# Reading a binder's interface with a DUF6898 domain

A methionine projects from a helix of the target, a DUF6898 domain-containing protein, into the middle of the binding site. Nearby lie a strand face and a tail ending in phenylalanine. The starting design is a 94-residue minibinder. Every structure and binding effect here, however plausible, is computed rather than measured.

Target sequence: MADGEVYFEFVQVGQQMRVAAIDAATGIEVIVIMPAAATKHQMQQMGLAKLRKKLGAPAVAPEAPRRLF

Starting binder: EEFSFEDFSFLEMSEEEQIKLINKLAKLSKKSPAFYVLFMAFIWFEVSSSGKEVTFEEFKEFVKENLPEEAEQFDEEELKDIYKRFKKIIEKNQ

Predicted starting complex, target first:
Amino acid sequence: MADGEVYFEFVQVGQQMRVAAIDAATGIEVIVIMPAAATKHQMQQMGLAKLRKKLGAPAVAPEAPRRLF
Amino acid sequence: EEFSFEDFSFLEMSEEEQIKLINKLAKLSKKSPAFYVLFMAFIWFEVSSSGKEVTFEEFKEFVKENLPEEAEQFDEEELKDIYKRFKKIIEKNQ
């Protein structure tokens, strides 16, 4: 049950980044606004977290420390 | 004015509310760069699942690995002060 497909789109608006995470299976899309200074990994993890909550999935245990966020 | 996440999750905020919060963060960060560290740590805690105590060592490692520029701005005593503020924020969210 690998990591279901999730697509990310990043659009910078000034000093903010509009991060879209889209679940490929359902087409459900969530938006997270991040500081543009955040790393792409941080943005992806936030988008994934919001998407998982919207899909109704239970919270996943934290990743190992060497995975960012 | 204090940075507070009393009864909500950043991830459950609307896009408009997040835009307002990020703008507020930018203003607060001009007064003290510590607010950016607090914001990023709070988001990290929210994503990492609640219920676990975050030690200062874990907090320090997070800042060092994810916020290197900010880690260079603050010595250990300053990071401890930021950590104490971070713990107050997560206590409010219990």

Each step makes replacements in the current lead, the best binder so far.

## The strand face and the loop before helix 1

Step 1. Binder Asn23, in helix 1, hydrogen-bonds to target Gln16. By your best estimate, does Asn23→Leu strengthen, weaken or preserve binding?

Result: Weakens, by the computed estimate. No reliable pose emerges. Leucine cannot make the side-chain hydrogen bond, which probably helps position the helix.

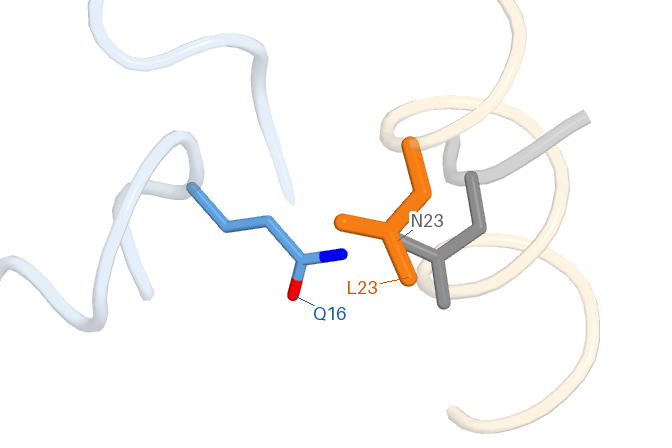
Asn23→Leu beside target Gln16, with the old side chain gray, the new one orange and target residues blue. These views use one predicted model apiece and draw its polar contacts as dashes; the text follows the consensus of the predictions, so the two can differ.

Step 2. Binder Glu15, in helix 1, forms a salt bridge with target Arg18 and rests on Ile31 and Ile33. Does predicted binding rise after Glu15→Pro?

Result: No, it falls, and the binder's placement becomes uncertain. Proline removes the charge that pairs with arginine and may also strain the backbone.

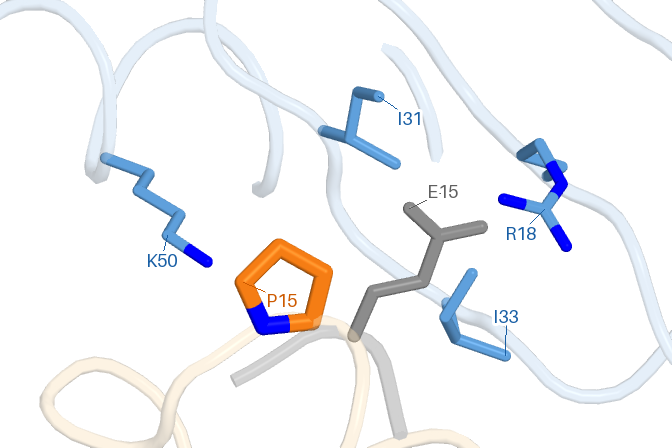
Glu15→Pro with target Arg18, Ile31, Ile33 and Lys50.

Step 3. Binder Leu11, in a loop, lies against target Met46 and Ala49. Does Leu11→Tyr tighten or loosen the modelled complex?

Result: It loosens the complex, leaving no dependable pose. Tyrosine's hydroxyl may be poorly suited to this nonpolar patch.

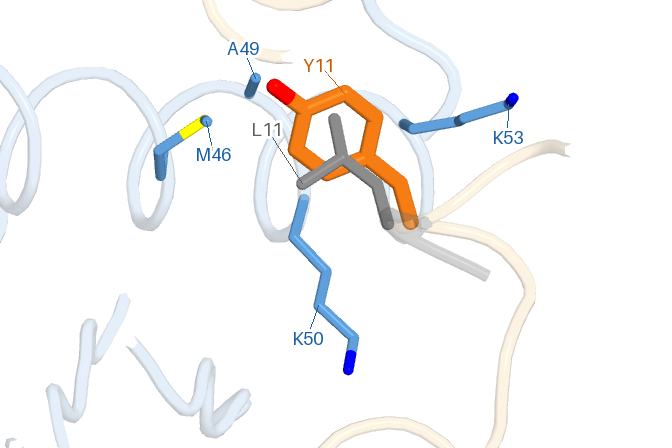
Leu11→Tyr with target Met46, Ala49, Lys50 and Lys53.

Step 4. Binder Ser9 grazes target Lys53, Asn23 bonds to target Gln16, and binder Lys52 has no lasting contact. Is predicted binding better after Ser9→Val, Asn23→Phe and Lys52→Phe, or not?

Result: It is worse, with no trustworthy pose. Losing the Asn23 amide again is a plausible cause, but the replacements cannot be separated.

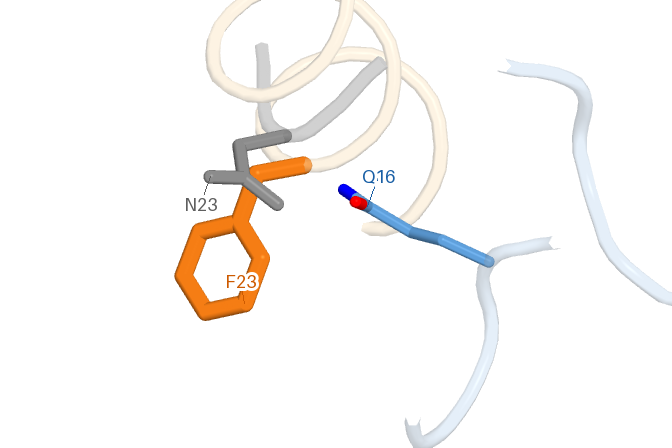
Asn23→Phe beside target Gln16.

## The target's helix, tail and strand face

Step 5. Binder Asn66, in helix 3, only brushes target Gln42 and Phe69. Relative to the current lead, is the Asn66→Glu variant predicted to bind more tightly or more loosely?

Result: Far more tightly, and it becomes the current lead. Glu66 hydrogen-bonds to target Gln42 through both backbone and side chain, and leans on Phe69. Binder Phe10 also gains target Val32, and binder Ile43 gains target Met34. Glutamate's extra reach likely helps fasten helix 3 to the site.

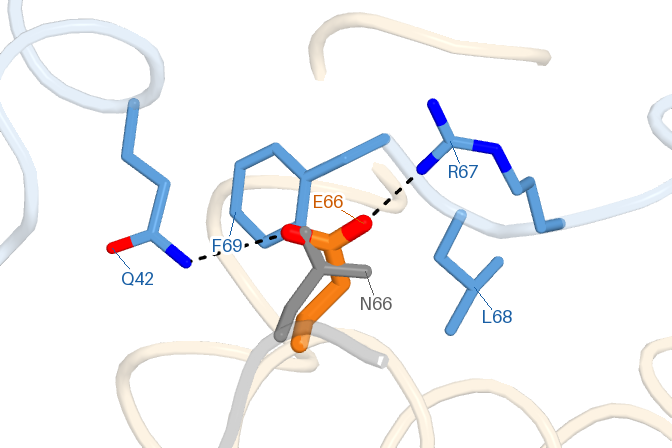
Asn66→Glu with target Gln42, Arg67, Leu68 and Phe69.

Step 6. Binder Val47, in helix 2, touches target Met46 and Ala49, while binder Lys52 makes no steady contact. Would you expect Val47→Glu with Lys52→Phe to strengthen, weaken or preserve binding?

Result: The estimate is weaker binding. Glu47 keeps only Met46, and Phe52 finds no partner. The binder shifts, gaining some contacts but losing Glu66's backbone bond to target Gln42. A charge against nonpolar surface may be the cost.

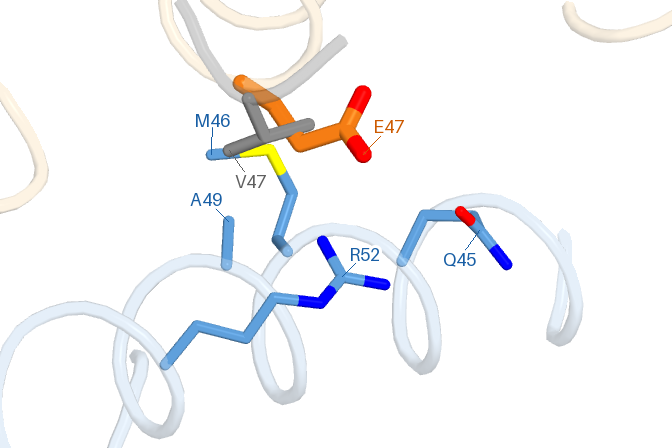
Val47→Glu near target Gln45, Met46, Ala49 and Arg52, with the old binder overlaid on the new pose.

Step 7. Binder Glu15 pairs with target Arg18, and Ile43 in binder helix 2 meets target Met34 and Met46. Determine whether predicted binding rises after Glu15→Tyr and Ile43→Met.

Result: No, it falls steeply, and no convincing pose remains. Tyrosine cannot supply the salt bridge, though Met43 may also contribute.

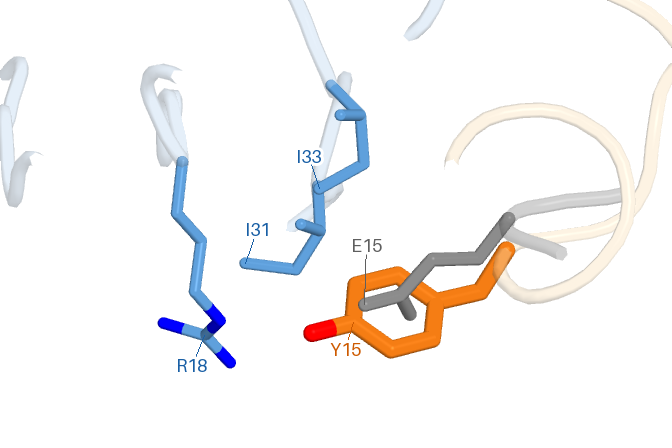
Glu15→Tyr with target Arg18, Ile31 and Ile33.

Step 8. Binder Ser9, Glu15 and Asn23 face target Lys53, Arg18 and Gln16, respectively. In the model, do Ser9→Lys, Glu15→Lys and Asn23→Arg tighten or loosen the complex?

Result: They loosen it greatly, leaving the pose unresolved. The new lysines would face positive target residues, so repulsion is a reasonable inference for the group.

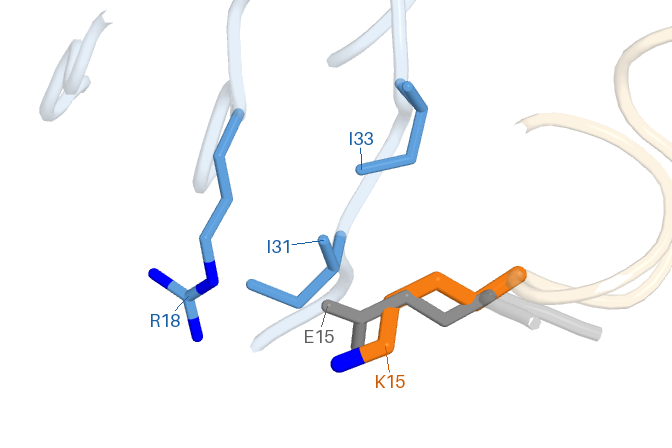
Glu15→Lys with target Arg18, Ile31 and Ile33.

Step 9. Trp44, in binder helix 2, covers target Leu68 and Phe69; Glu58, in helix 3, has no steady contact. Is computed binding better after Trp44→Tyr and Glu58→Val, or not?

Result: It is worse. Tyr44 merely skims target Gln42, Val58 makes no lasting contact, and binder Glu66 loses its bonds to Gln42. Tryptophan's broader ring may hold the tail better.

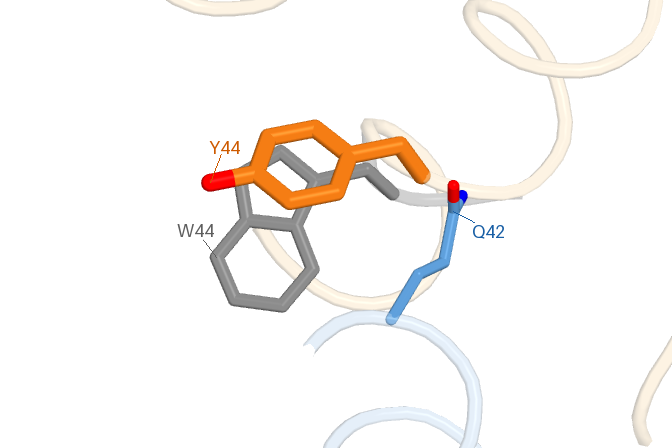
Trp44→Tyr near target Gln42, with the old binder overlaid on the new pose.

## The rim and the nonpolar centre

Step 10. Binder Glu12, in a loop, forms a salt bridge with target Lys53, and Ala26 in helix 1 scarcely reaches target Gln15. Is the variant with Glu12→Asp and Ala26→Val a tighter or looser predicted binder than the current lead?

Result: Tighter, so both replacements carry forward. Asp12 keeps the bridge, and Val26 packs against target Gln15 and Pro35. Binder Lys30 and Tyr36 gain hydrogen bonds to target Gln15 and Gln42, while some other contacts lapse. Valine may fill spare room, but neither replacement is tested alone.

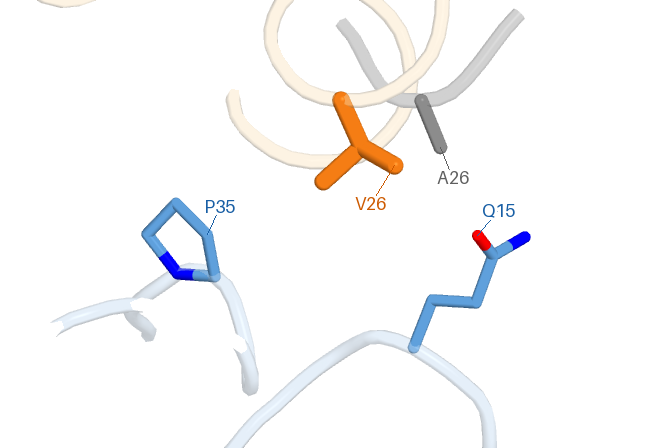
Ala26→Val with target Gln15 and Pro35.

Step 11. Binder Leu67, in a loop, rests on target Gln42. What is your estimate for Leu67→Phe: stronger, weaker or preserved binding?

Result: Much weaker, by this prediction. Phe67 meets target Pro65 instead, and the binder moves, parting Val26 and Lys30 from target Pro35 and Gln15. The ring probably does not fit leucine's place.

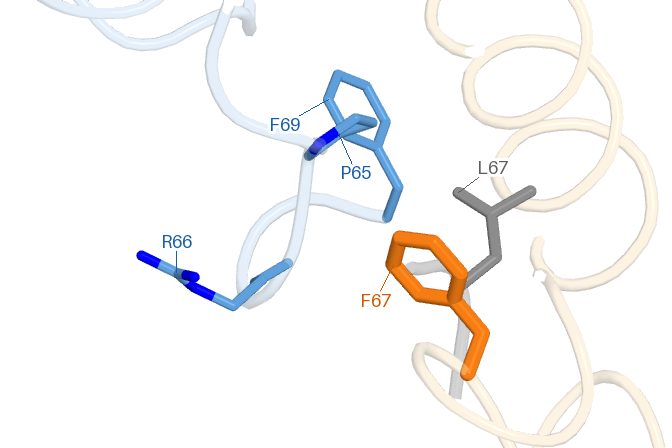
Leu67→Phe near target Pro65, Arg66 and Phe69, with the old binder overlaid on the new pose.

Step 12. In binder helix 2, Met40 touches target Gln42, Met46 and Phe69, and Trp44 touches target Arg66 and Leu68. Does modelled binding rise after Met40→Leu and Trp44→Lys?

Result: No, it drops sharply. In a shifted pose, Leu40 meets target Pro35 and Ala38, and Lys44 hardly reaches Gln45. Both positions let go of the tail, which likely explains the decline.

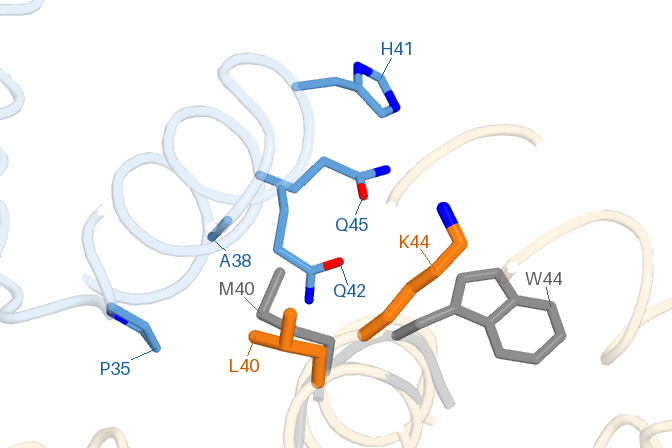
Met40→Leu and Trp44→Lys near target Pro35, Ala38, Gln42 and Gln45, with the old binder overlaid on the new pose.

Step 13. Binder Leu11 contacts target Met46, Ala49 and Lys50; Ile43 contacts target Met46 and Phe69; and Val47 contacts target Leu68. Do Leu11→Ile, Ile43→Val and Val47→Asp tighten or loosen the computed complex?

Result: They loosen it severely, and no pose is credible. Reshaped packing and a charge at binder position 47 could each contribute.

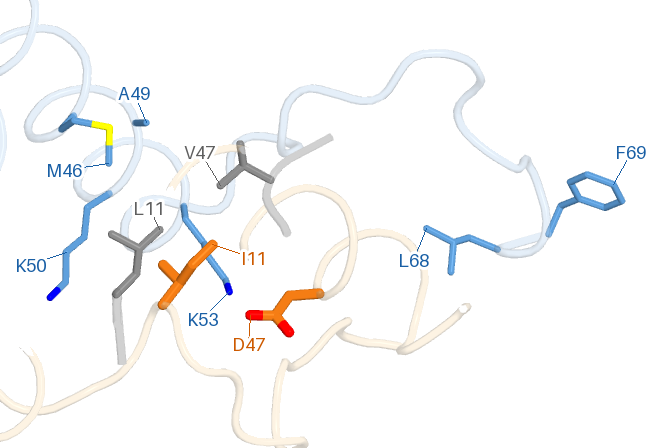
Leu11→Ile and Val47→Asp with target Met46, Ala49, Leu68 and Phe69.

Step 14. Binder Lys30 hydrogen-bonds to target Gln15, Met40 lies against target Gln42, Met46 and Phe69, and Val47 meets target Leu68. Is predicted binding better after Lys30→His, Met40→Phe and Val47→Tyr, or not?

Result: It is far worse. His30 keeps the bond, Phe40 adds target Met34, and Tyr47 adds target Ala49, but binder Glu58 loses a salt bridge to target Arg66. The rings may crowd the interface, although the contacts do not explain so large a drop.

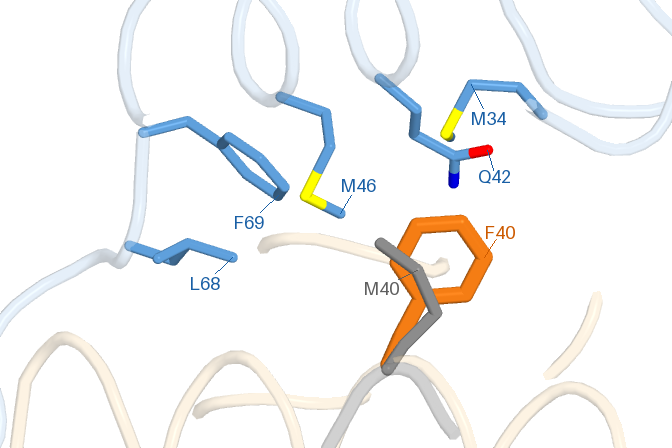
Met40→Phe with target Met34, Gln42, Met46, Leu68 and Phe69.

## Around target Ile33, Pro35 and Met46

Step 15. Binder Gln18 bonds to the backbone of target Ile33, Ile22 lies across target Gln16 and Ile33 through Pro35, and Tyr36 engages target Pro35 and Gln42. Do Gln18→Glu, Ile22→Val and Tyr36→Ile give a tighter or looser predicted binder?

Result: Far looser. Glu18 keeps its bond and adds a salt bridge to target Lys50, and Val22 keeps its partners. However, Ile36 loses hold of the target and the pose shifts. The missing tyrosine is a likely, though unisolated, cause.

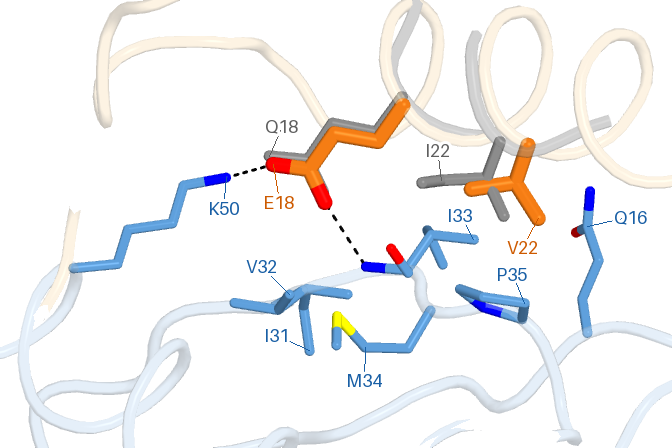
Ile22→Val and Gln18→Glu with target Gln16, Ile33, Met34, Pro35 and Lys50.

Step 16. Binder Leu11 sits against target Met46, Ala49 and Lys50. Would you estimate that Leu11→Phe strengthens, weakens or preserves binding?

Result: It roughly preserves predicted binding, and the current lead stays. Phe11 keeps those partners and adds target Val32. A ring appears to fit, suggesting that the hydroxyl was the trouble in step 3, albeit in an earlier design.

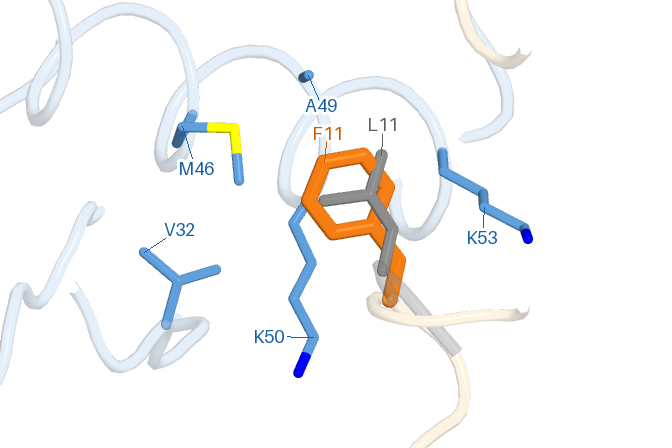
Leu11→Phe with target Val32, Met46, Ala49, Lys50 and Lys53.

Step 17. Binder Phe10 touches target Met46, Ile22 spans target Gln16 and Ile33 through Pro35, and Ile43 meets target Met46 and Phe69. Determine whether computed binding rises after Phe10→Tyr, Ile22→Val and Ile43→Leu.

Result: Yes, it rises, giving a new current lead. Tyr10 hydrogen-bonds to the backbone of target Ile33, Val22 keeps its partners, and Leu43 adds target Met34. Binder Tyr36 trades its bond to target Gln42 for one to the Ala38 backbone, and binder Lys30 releases target Gln15. The added bond and wider packing may both help; credit belongs to the set.

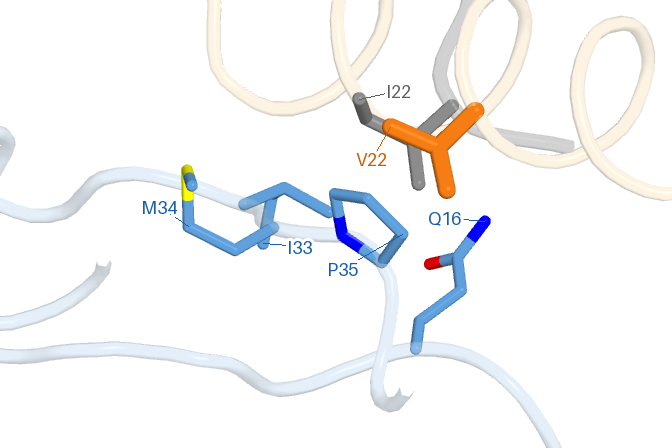
Ile22→Val with target Gln16, Ile33, Met34 and Pro35.

Step 18. Binder Leu43 nestles among target Met34, Met46 and Phe69. In the model, does Leu43→Gln tighten or loosen the complex?

Result: It loosens it greatly. Gln43 retains only Met46, and binder Met40 loses target Phe69. A new backbone bond from binder Met13 to target Lys50 does not compensate. The polar amide probably suits this greasy pocket poorly.

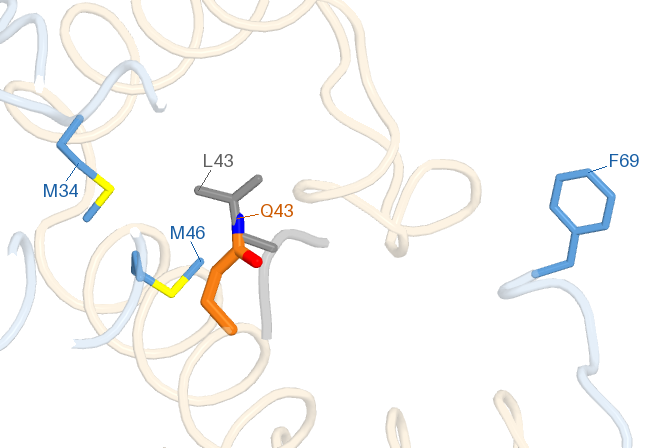
Leu43→Gln with target Met34, Met46 and Phe69.

## The whole interface

The best design comes from step 17 and carries Phe10→Tyr, Glu12→Asp, Ile22→Val, Ala26→Val, Ile43→Leu and Asn66→Glu. It is predicted to bind far better than the start, with a confidently modelled interface.

Final binder: EEFSFEDFSYLDMSEEEQIKLVNKLVKLSKKSPAFYVLFMAFLWFEVSSSGKEVTFEEFKEFVKEELPEEAEQFDEEELKDIYKRFKKIIEKNQ

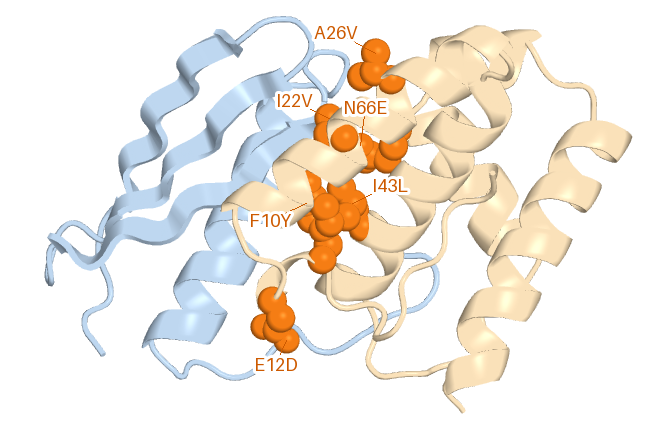
The final complex, with the target pale blue, the binder pale orange and side chains that differ from the start as orange spheres.

The predictions favor a nonpolar centre over target Met34, Met46, Ala49 and Phe69: leucine or phenylalanine at binder position 11, leucine at 43 and, on evidence from combined replacements, Met40, Trp44 and Val47.

Around that centre, they favor matched polar partners. Binder Glu66, the clearest single gain, bonds to target Gln42. Binder Glu15 pairs with target Arg18, an acid at binder position 12 with target Lys53, and binder Asn23 with target Gln16. Binder Tyr10, Gln18 and Tyr36 bond to the target's backbone, while valines at binder positions 22 and 26 cover target Pro35 and Gln15.

The predictions disfavor glutamine at binder position 43, tyrosine at 11, phenylalanine at 67 and the tested replacements of Glu15 and Asn23. Less directly, they argue against acids at 47, paired rings at 40 and 47, and giving up Tyr36 or Trp44.